User: The target is an ArsR family transcriptional regulator from the Patescibacteria group.

Target sequence: MNKELFSFIRAIGEPKRMLILNHLKKECCVGELWKRLGMAQNLTSHHLRVLKQAKLIKSEKRGLKVVYELNQENINKNLKILEGYLKK

Starting antibody Fv, with the heavy (HC) and light (LC) chains each numbered sequentially: VH: QVQLVQSGGGVVQPGRSLKLSCLASGYDITDHRMNWVKQRPGRGLEWIGRIIGYDGTTHYNQDFKDRFTISRDKSKNTLYLQMNSLRPEDTAVYYCARLRFRLLRDWGQGTLVTVSS VL: DIQMTQSPSTLSASVGDRVTITCKASENIDDDLSWYQQKPGKAPKLLIYGASYLETGVPSRFSGSGSGTDFTLTISSLQPDDFATYYCGQEYSNSYTFGQGTKVEVK

Computed backbone of the complex, before any changes:
């Protein structure tokens, strides 16, 4: 029904993307996220792109580095929409 | 326009308590991480701690953990600093600030607390 | 905690001078260092983040450099608006710490 909600659901439906989101929840954003997570750089970059396209994270460029943080406003918005679908 | 308006300061006797307020406008504090920073004259800046606006989880500088508590009221869009067992060393200006991309980018105007006999 | 040490504590300068302030971290913080400007009676204002990147609206006469433990803030040609106190801060750890400040005052 809602394209934004389905994009959100697809984005969180991957264990590695949930690991990334949980890391950003516990720590403030970091420029070299793959090193901190112990994940392959190319795989991490792919997942970050998916999360950013779904608007679950935001980024800021620092020269050649990119720093990430949760887009908490959009996450909260989509959680409320999902709650409306699943609860009475 | 993002704005942080602080209140609740003043002169208090040692051993007393005081609760500082920081009213946010232009954004919802539940969507951000909020911080308190202390500044004593001649001592520079000290980070007190932060609160994750969404779930209320707090993280403190170890020096403040025992006497200071950070909280927020979602319905009032307001951040609080509860200061207990105040000492003369707590005399300072206290700032609230919003964290964006790990940086203290939006600041309140500061609230003076004076602890004296 | 990561300790941040600034030098000098006070610096006297004239308009047009090149001003250099240093900041040392007690351990490696990569490039996770910021510089703040504070004028009397005002809150600190972020100038530089990631050691060398200017915050929006900050004049290009401000620059930062360094990585690891040694960092420098430079004002290429001091202006009247630049007389203030400057603080470095680190965001490498989850506990933020700041230098003790450098006051830049009129010579």

Every structure and binding outcome here is computed, not measured.

Explain what HC F101E with LC Y49Q does to binding.

Advisor: The pair is predicted to impair binding severely. HC F101, in CDR-H3, lies against target C29 and the strand residues K58, S59, E60 and E69, while framework residue LC Y49 covers target E60 and R62. The variant has no reliable pose. Losing both rings and placing a negative charge near two glutamates could explain this, though the substitutions are not separated. The starting design stays.

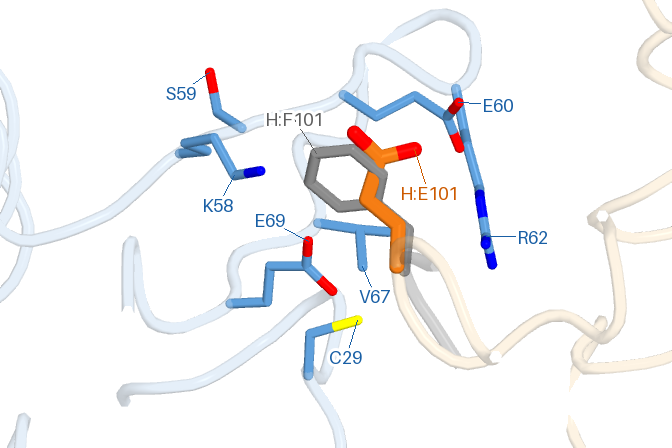
HC F101E laid onto the earlier pose near target K58, E60 and E69, with the old side chain gray, the new one orange and target residues blue. Throughout, dashed lines are the polar contacts of just the one model drawn; the text follows the consensus of the predictions, so the two can differ.

User: How do HC R102S and HC R105M together change binding?

Advisor: They are expected to erode it badly, so neither is kept. In CDR-H3, HC R102 rests on target loop residues C28 and C29, and HC R105 forms a salt bridge with target E60. The variant cannot be placed with confidence. Methionine cannot replace that charge pairing, which may be part of the cause.

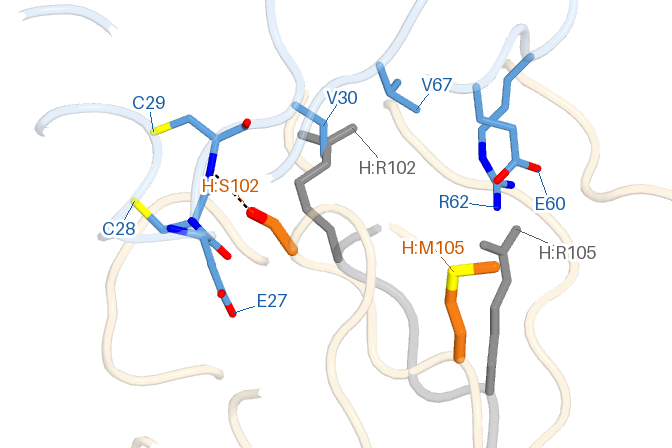
HC R102S and HC R105M near target C28, C29 and E60.

User: What happens with HC Y54Q?

Advisor: Predicted binding increases, making this the best design so far. The CDR-H2 tyrosine sits against target helix residues Q72 and N76, which glutamine only grazes. Elsewhere, HC I52 gains contact with target K26, and HC R33 trades a hydrogen bond to the target's K25 backbone for one to its E27 backbone. Removing the bulky ring may let neighbouring residues settle better.

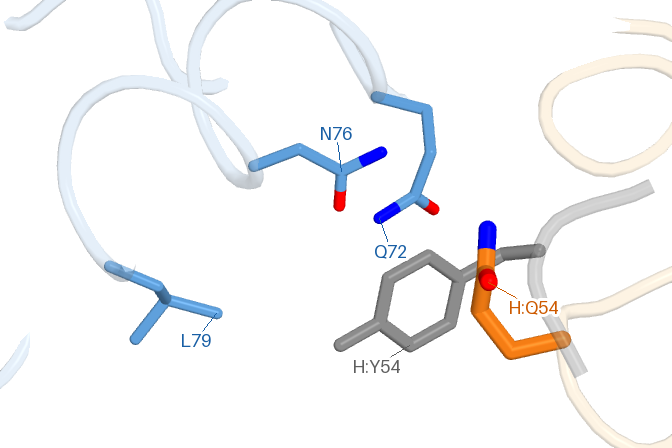
HC Y54Q beside target Q72 and N76.

User: With that carried forward, what do HC R102V and HC L103Y do?

Advisor: They impair modelled binding and are dropped. Valine extends the contact at HC 102 from target C28 to C29, V30 and V67. Next along CDR-H3, leucine's packing on target R62 gives way to a tyrosine hydrogen bond. However, HC F101 loses its backbone hydrogen bond to target R62, and LC D32 switches its salt bridge from target K65 to R62. That rearrangement may cost more than the new contacts provide.

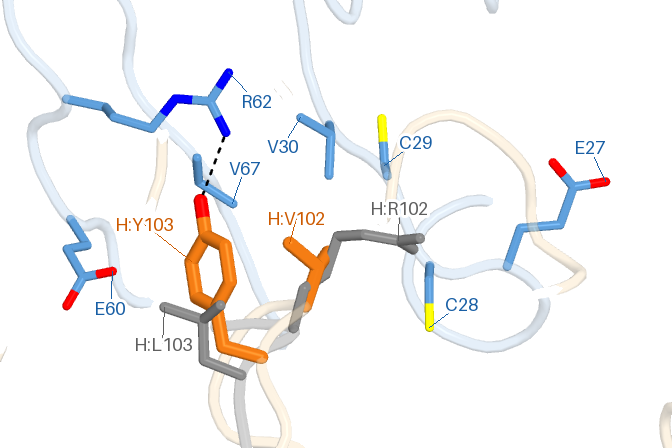
HC R102V and HC L103Y near target C28, V30, R62 and V67.

User: How does HC R102Q alone change binding?

Advisor: It leaves predicted binding about as is, and is not adopted. Arginine leans on target C28, whereas glutamine merely brushes target C28, V30 and V67. The positive charge here therefore seems dispensable.

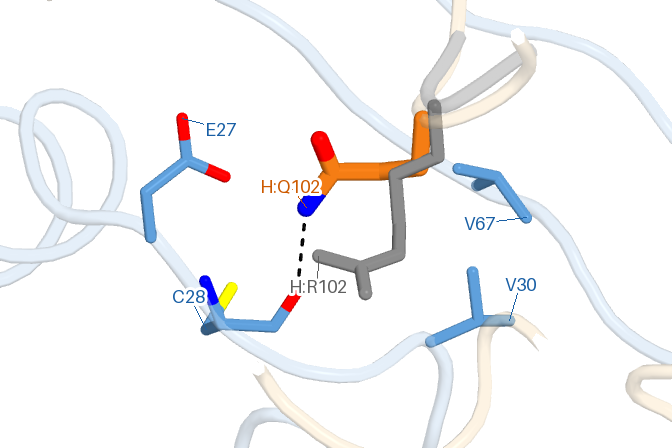
HC R102Q near target C28, V30 and V67.

User: Suppose HC L103F and HC R105I go in together.

Advisor: Computed binding decreases sharply, and both are discarded. HC L103 normally rests on target R62, and HC R105 pairs with target E60 despite lying near the like-charged R62. No dependable pose emerges. Isoleucine cannot form the salt bridge, but this step cannot tell that loss from the effect of the phenylalanine.

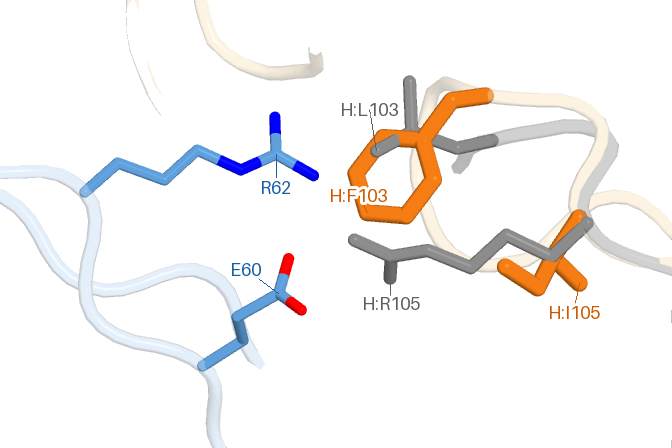
HC L103F and HC R105I laid onto the earlier pose near target E60 and R62.

User: Explain what HC D31E with LC D32R does.

Advisor: The pair leaves predicted binding essentially unchanged and is not retained. In CDR-H1, glutamate keeps aspartate's contact with target Q72 and hydrogen bond to N76, and adds packing on E73, though the like charges remain close. In CDR-L1, arginine gives up a salt bridge with target K65 for a hydrogen bond to the target's V30 backbone. HC R33 and HC R50 gain salt bridges with target E27, while HC R33 loses other contacts with that loop. Gains and losses plausibly cancel.

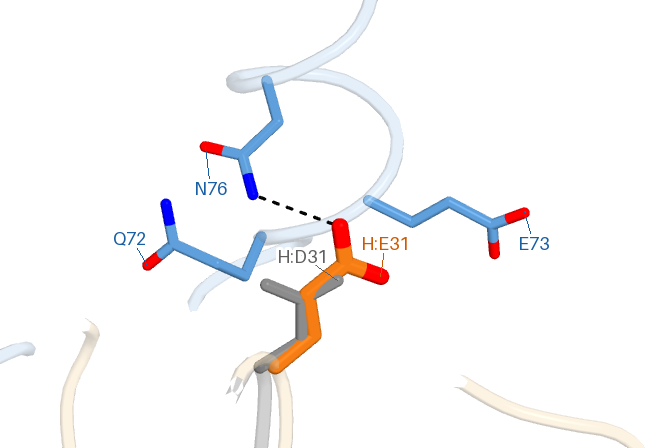
HC D31E beside target Q72, E73 and N76.

User: How do HC R102H and HC L103P change binding?

Advisor: They are predicted to erode it greatly, so the best design so far stands. Histidine contacts target C29 and V67 instead of C28, and proline hardly reaches target R62, where leucine packs. HC R33 also stops packing on target E27. Proline may distort CDR-H3, but these modest contact changes do not account for so large a drop.

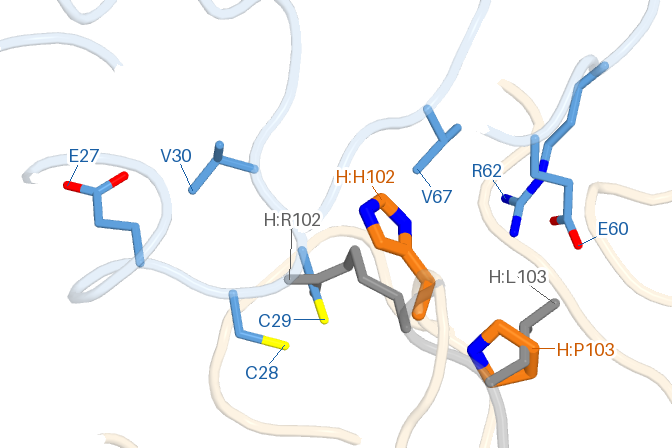
HC R102H and HC L103P near target C28, C29, R62 and V67.

User: What happens if HC D31K is introduced?

Advisor: Expected binding decreases, and aspartate stays. Lysine removes the like-charge pairing with target E73 but forms no salt bridge with it. It lies against target Q72 and N76 without the hydrogen bond to N76, and HC R33 loses its packing on target E27. The lost bond apparently goes uncompensated.

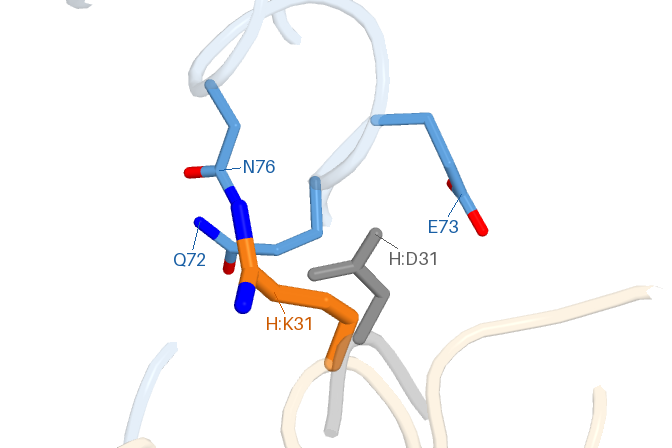
HC D31K beside target Q72, E73 and N76.

User: What do HC R33S and HC F101L do?

Advisor: They impair predicted binding and are set aside. HC R33, in CDR-H1, hydrogen bonds to the target backbone at L24 and E27 and rests on E27 and C28. Serine manages only a hydrogen bond to E27, probably because it is too short. Leucine preserves the backbone bonds from HC 101 to target R62 and E69, but trades contact with K58 for Y68. HC D31 also loses its bond to target N76. Either substitution could be responsible.

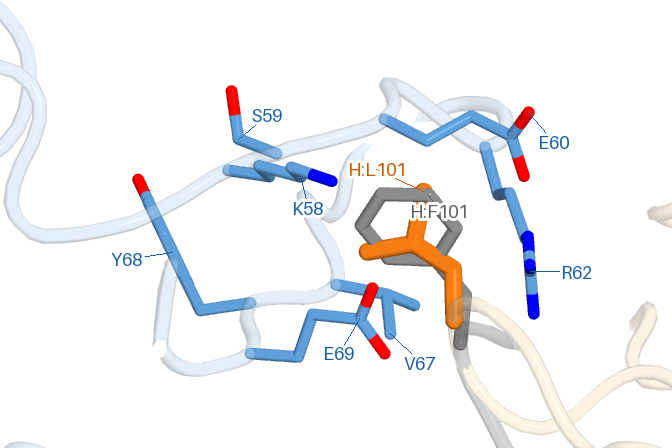
HC F101L near target K58, E60, Y68 and E69.

User: How does HC L103F by itself change binding?

Advisor: It erodes modelled binding severely and is rejected. Leucine sits against target R62, whereas phenylalanine yields no trustworthy pose, even with HC R105 intact. A ring may fit poorly here. Tyrosine does retain a pose alongside HC R102V, perhaps helped by its hydrogen bond.

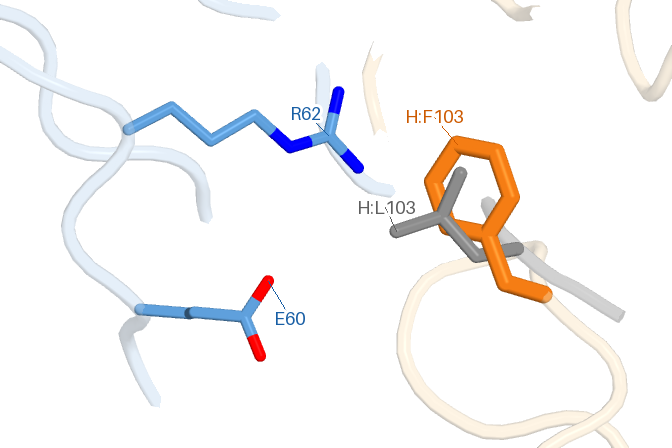
HC L103F near target E60 and R62.

User: What happens with HC D31Y and HC R33K?

Advisor: Predicted binding increases, and this becomes the best design so far. Tyrosine spreads across target Q72, E73 and N76, with no negative charge beside E73. It gives up the hydrogen bond to N76, but HC Q54 now supplies one. Lysine keeps arginine's bonds to the target backbone at L24 and E27, and HC R50 gains contact with target C28. Better coverage of the helix with those bonds preserved is a likely reason, although neither substitution is tested alone.

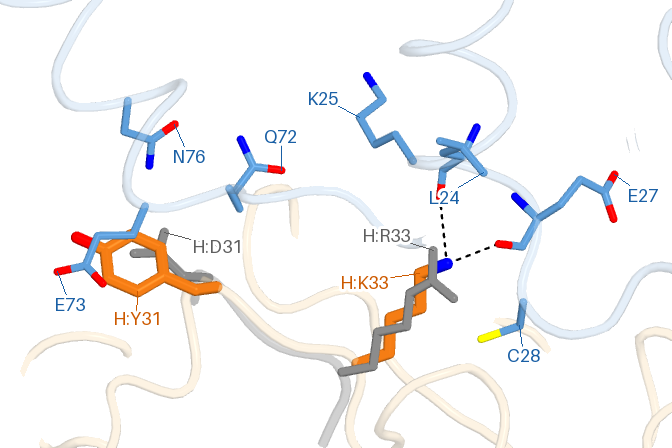
HC R33K and HC D31Y near target L24, E27, Q72, E73 and N76.

User: From that design, explain what HC R50Y with HC L99Y does.

Advisor: The pair is expected to impair binding greatly and is not kept. HC R50 in CDR-H2 and HC L99 in CDR-H3 both touch target C28, but neither tyrosine holds a stable target contact. HC K33 loses both bonds to the target backbone, and LC N94 loses its hydrogen bond to target E27. The rings may crowd out this target loop.

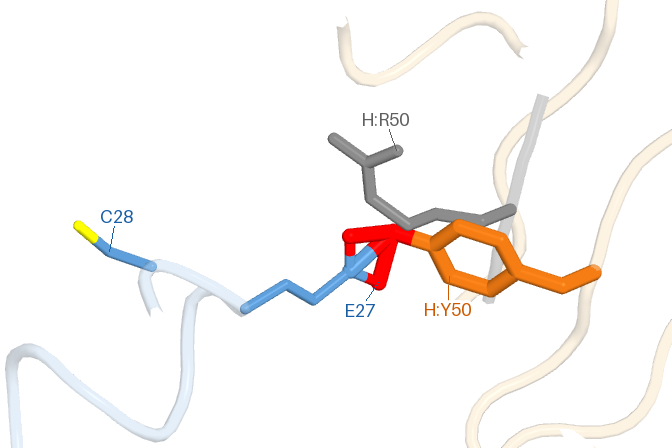
HC R50Y near target E27 and C28.

User: How does HC L103G change binding?

Advisor: It erodes computed binding sharply, so leucine remains. Glycine has no side chain to lay against target R62, and no convincing pose results. Since both larger and smaller replacements fare poorly, leucine's particular shape may support the loop.

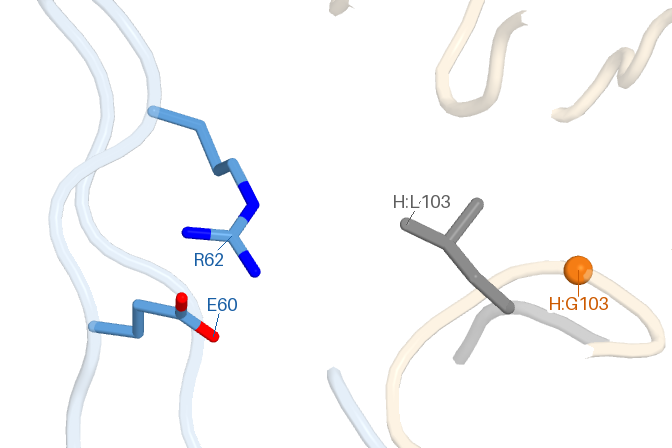
HC L103G near target E60 and R62.

User: What happens on introducing HC R102P and LC Y92M?

Advisor: Predicted binding decreases steeply, and both are dropped. In the best design so far, HC R102 contacts target C28, C29, V30 and V67 and hydrogen bonds to the V30 backbone. LC Y92, in CDR-L3, only skims target C29, V30, G31 and R36. The variant's placement is uncertain. Proline could force an unsuitable CDR-H3 shape, but methionine may contribute too.

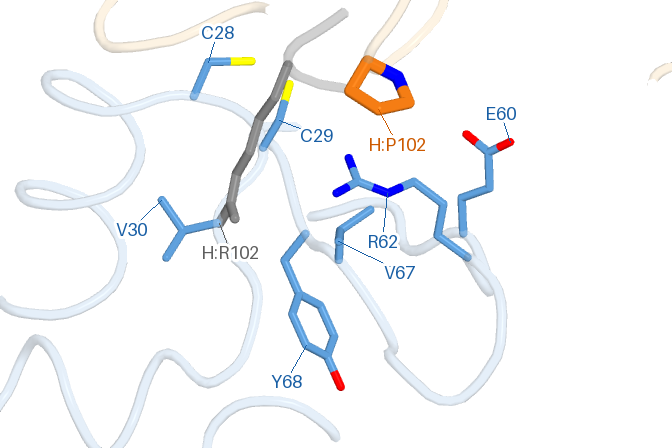
HC R102P near target C28, C29, V30 and V67.

User: Explain what HC R102G with LC Y53F does.

Advisor: The pair is predicted to enhance binding, and both are kept. Glycine gives up arginine's packing and hydrogen bond, leaving just a light touch on target C28, while LC N94 gains packing there. In CDR-L2, phenylalanine covers target R62 and G63 as tyrosine does, so the hydroxyl seems unnecessary. Glycine may give the loop room to settle, but the contacts neither clearly explain the gain nor show which substitution provides it.

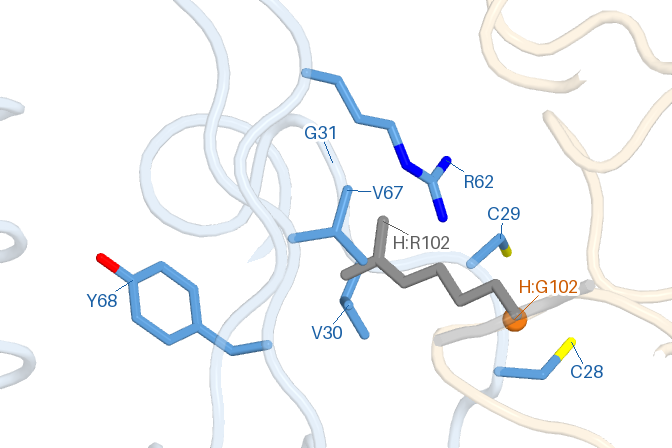
HC R102G near target C28, V30 and V67.

User: Which design is best overall, and what does this target want?

Advisor: The best carries HC D31Y, HC R33K, HC Y54Q, HC R102G and LC Y53F. Its predicted binding is far better than the start's, with a confidently modelled interface.

Final sequences: VH: QVQLVQSGGGVVQPGRSLKLSCLASGYDITYHKMNWVKQRPGRGLEWIGRIIGQDGTTHYNQDFKDRFTISRDKSKNTLYLQMNSLRPEDTAVYYCARLRFGLLRDWGQGTLVTVSS VL: DIQMTQSPSTLSASVGDRVTITCKASENIDDDLSWYQQKPGKAPKLLIYGASFLETGVPSRFSGSGSGTDFTLTISSLQPDDFATYYCGQEYSNSYTFGQGTKVEVK

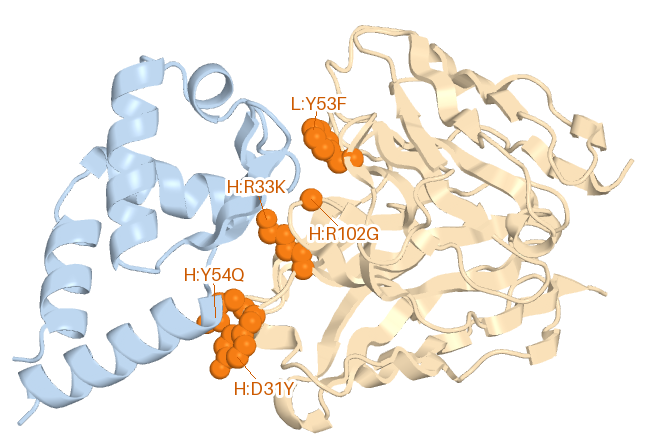
The final complex, with the target pale blue, the binder pale orange and side chains that differ from the start as orange spheres.

On the target's strands, the predictions favor HC F101 lying across K58 to E60, V67 and E69, with backbone bonds to R62 and E69. They also favor keeping leucine at HC 103, a positive HC R105 opposite target E60, and rings at LC 49 and LC 53 against target R62. Acidic LC D31 and LC D32 pair with target K65, though the latter appears replaceable.

Around target L24 to C28, they favor a long hydrogen bond donor such as lysine at HC 33, supported by HC R50, LC N94 and a salt bridge from HC D55 to target K25. At the target's Q72 to N76 helix, tyrosine at HC 31 with glutamine at HC 54 fares best. HC 102 needs no charge and can be glycine.

The predictions argue against replacing HC L103 or placing lysine at HC 31. On the less certain evidence of paired substitutions, they also disfavor proline at HC 102, glutamate at HC 101, an uncharged HC 105, serine at HC 33, and tyrosines at HC 50 and HC 99.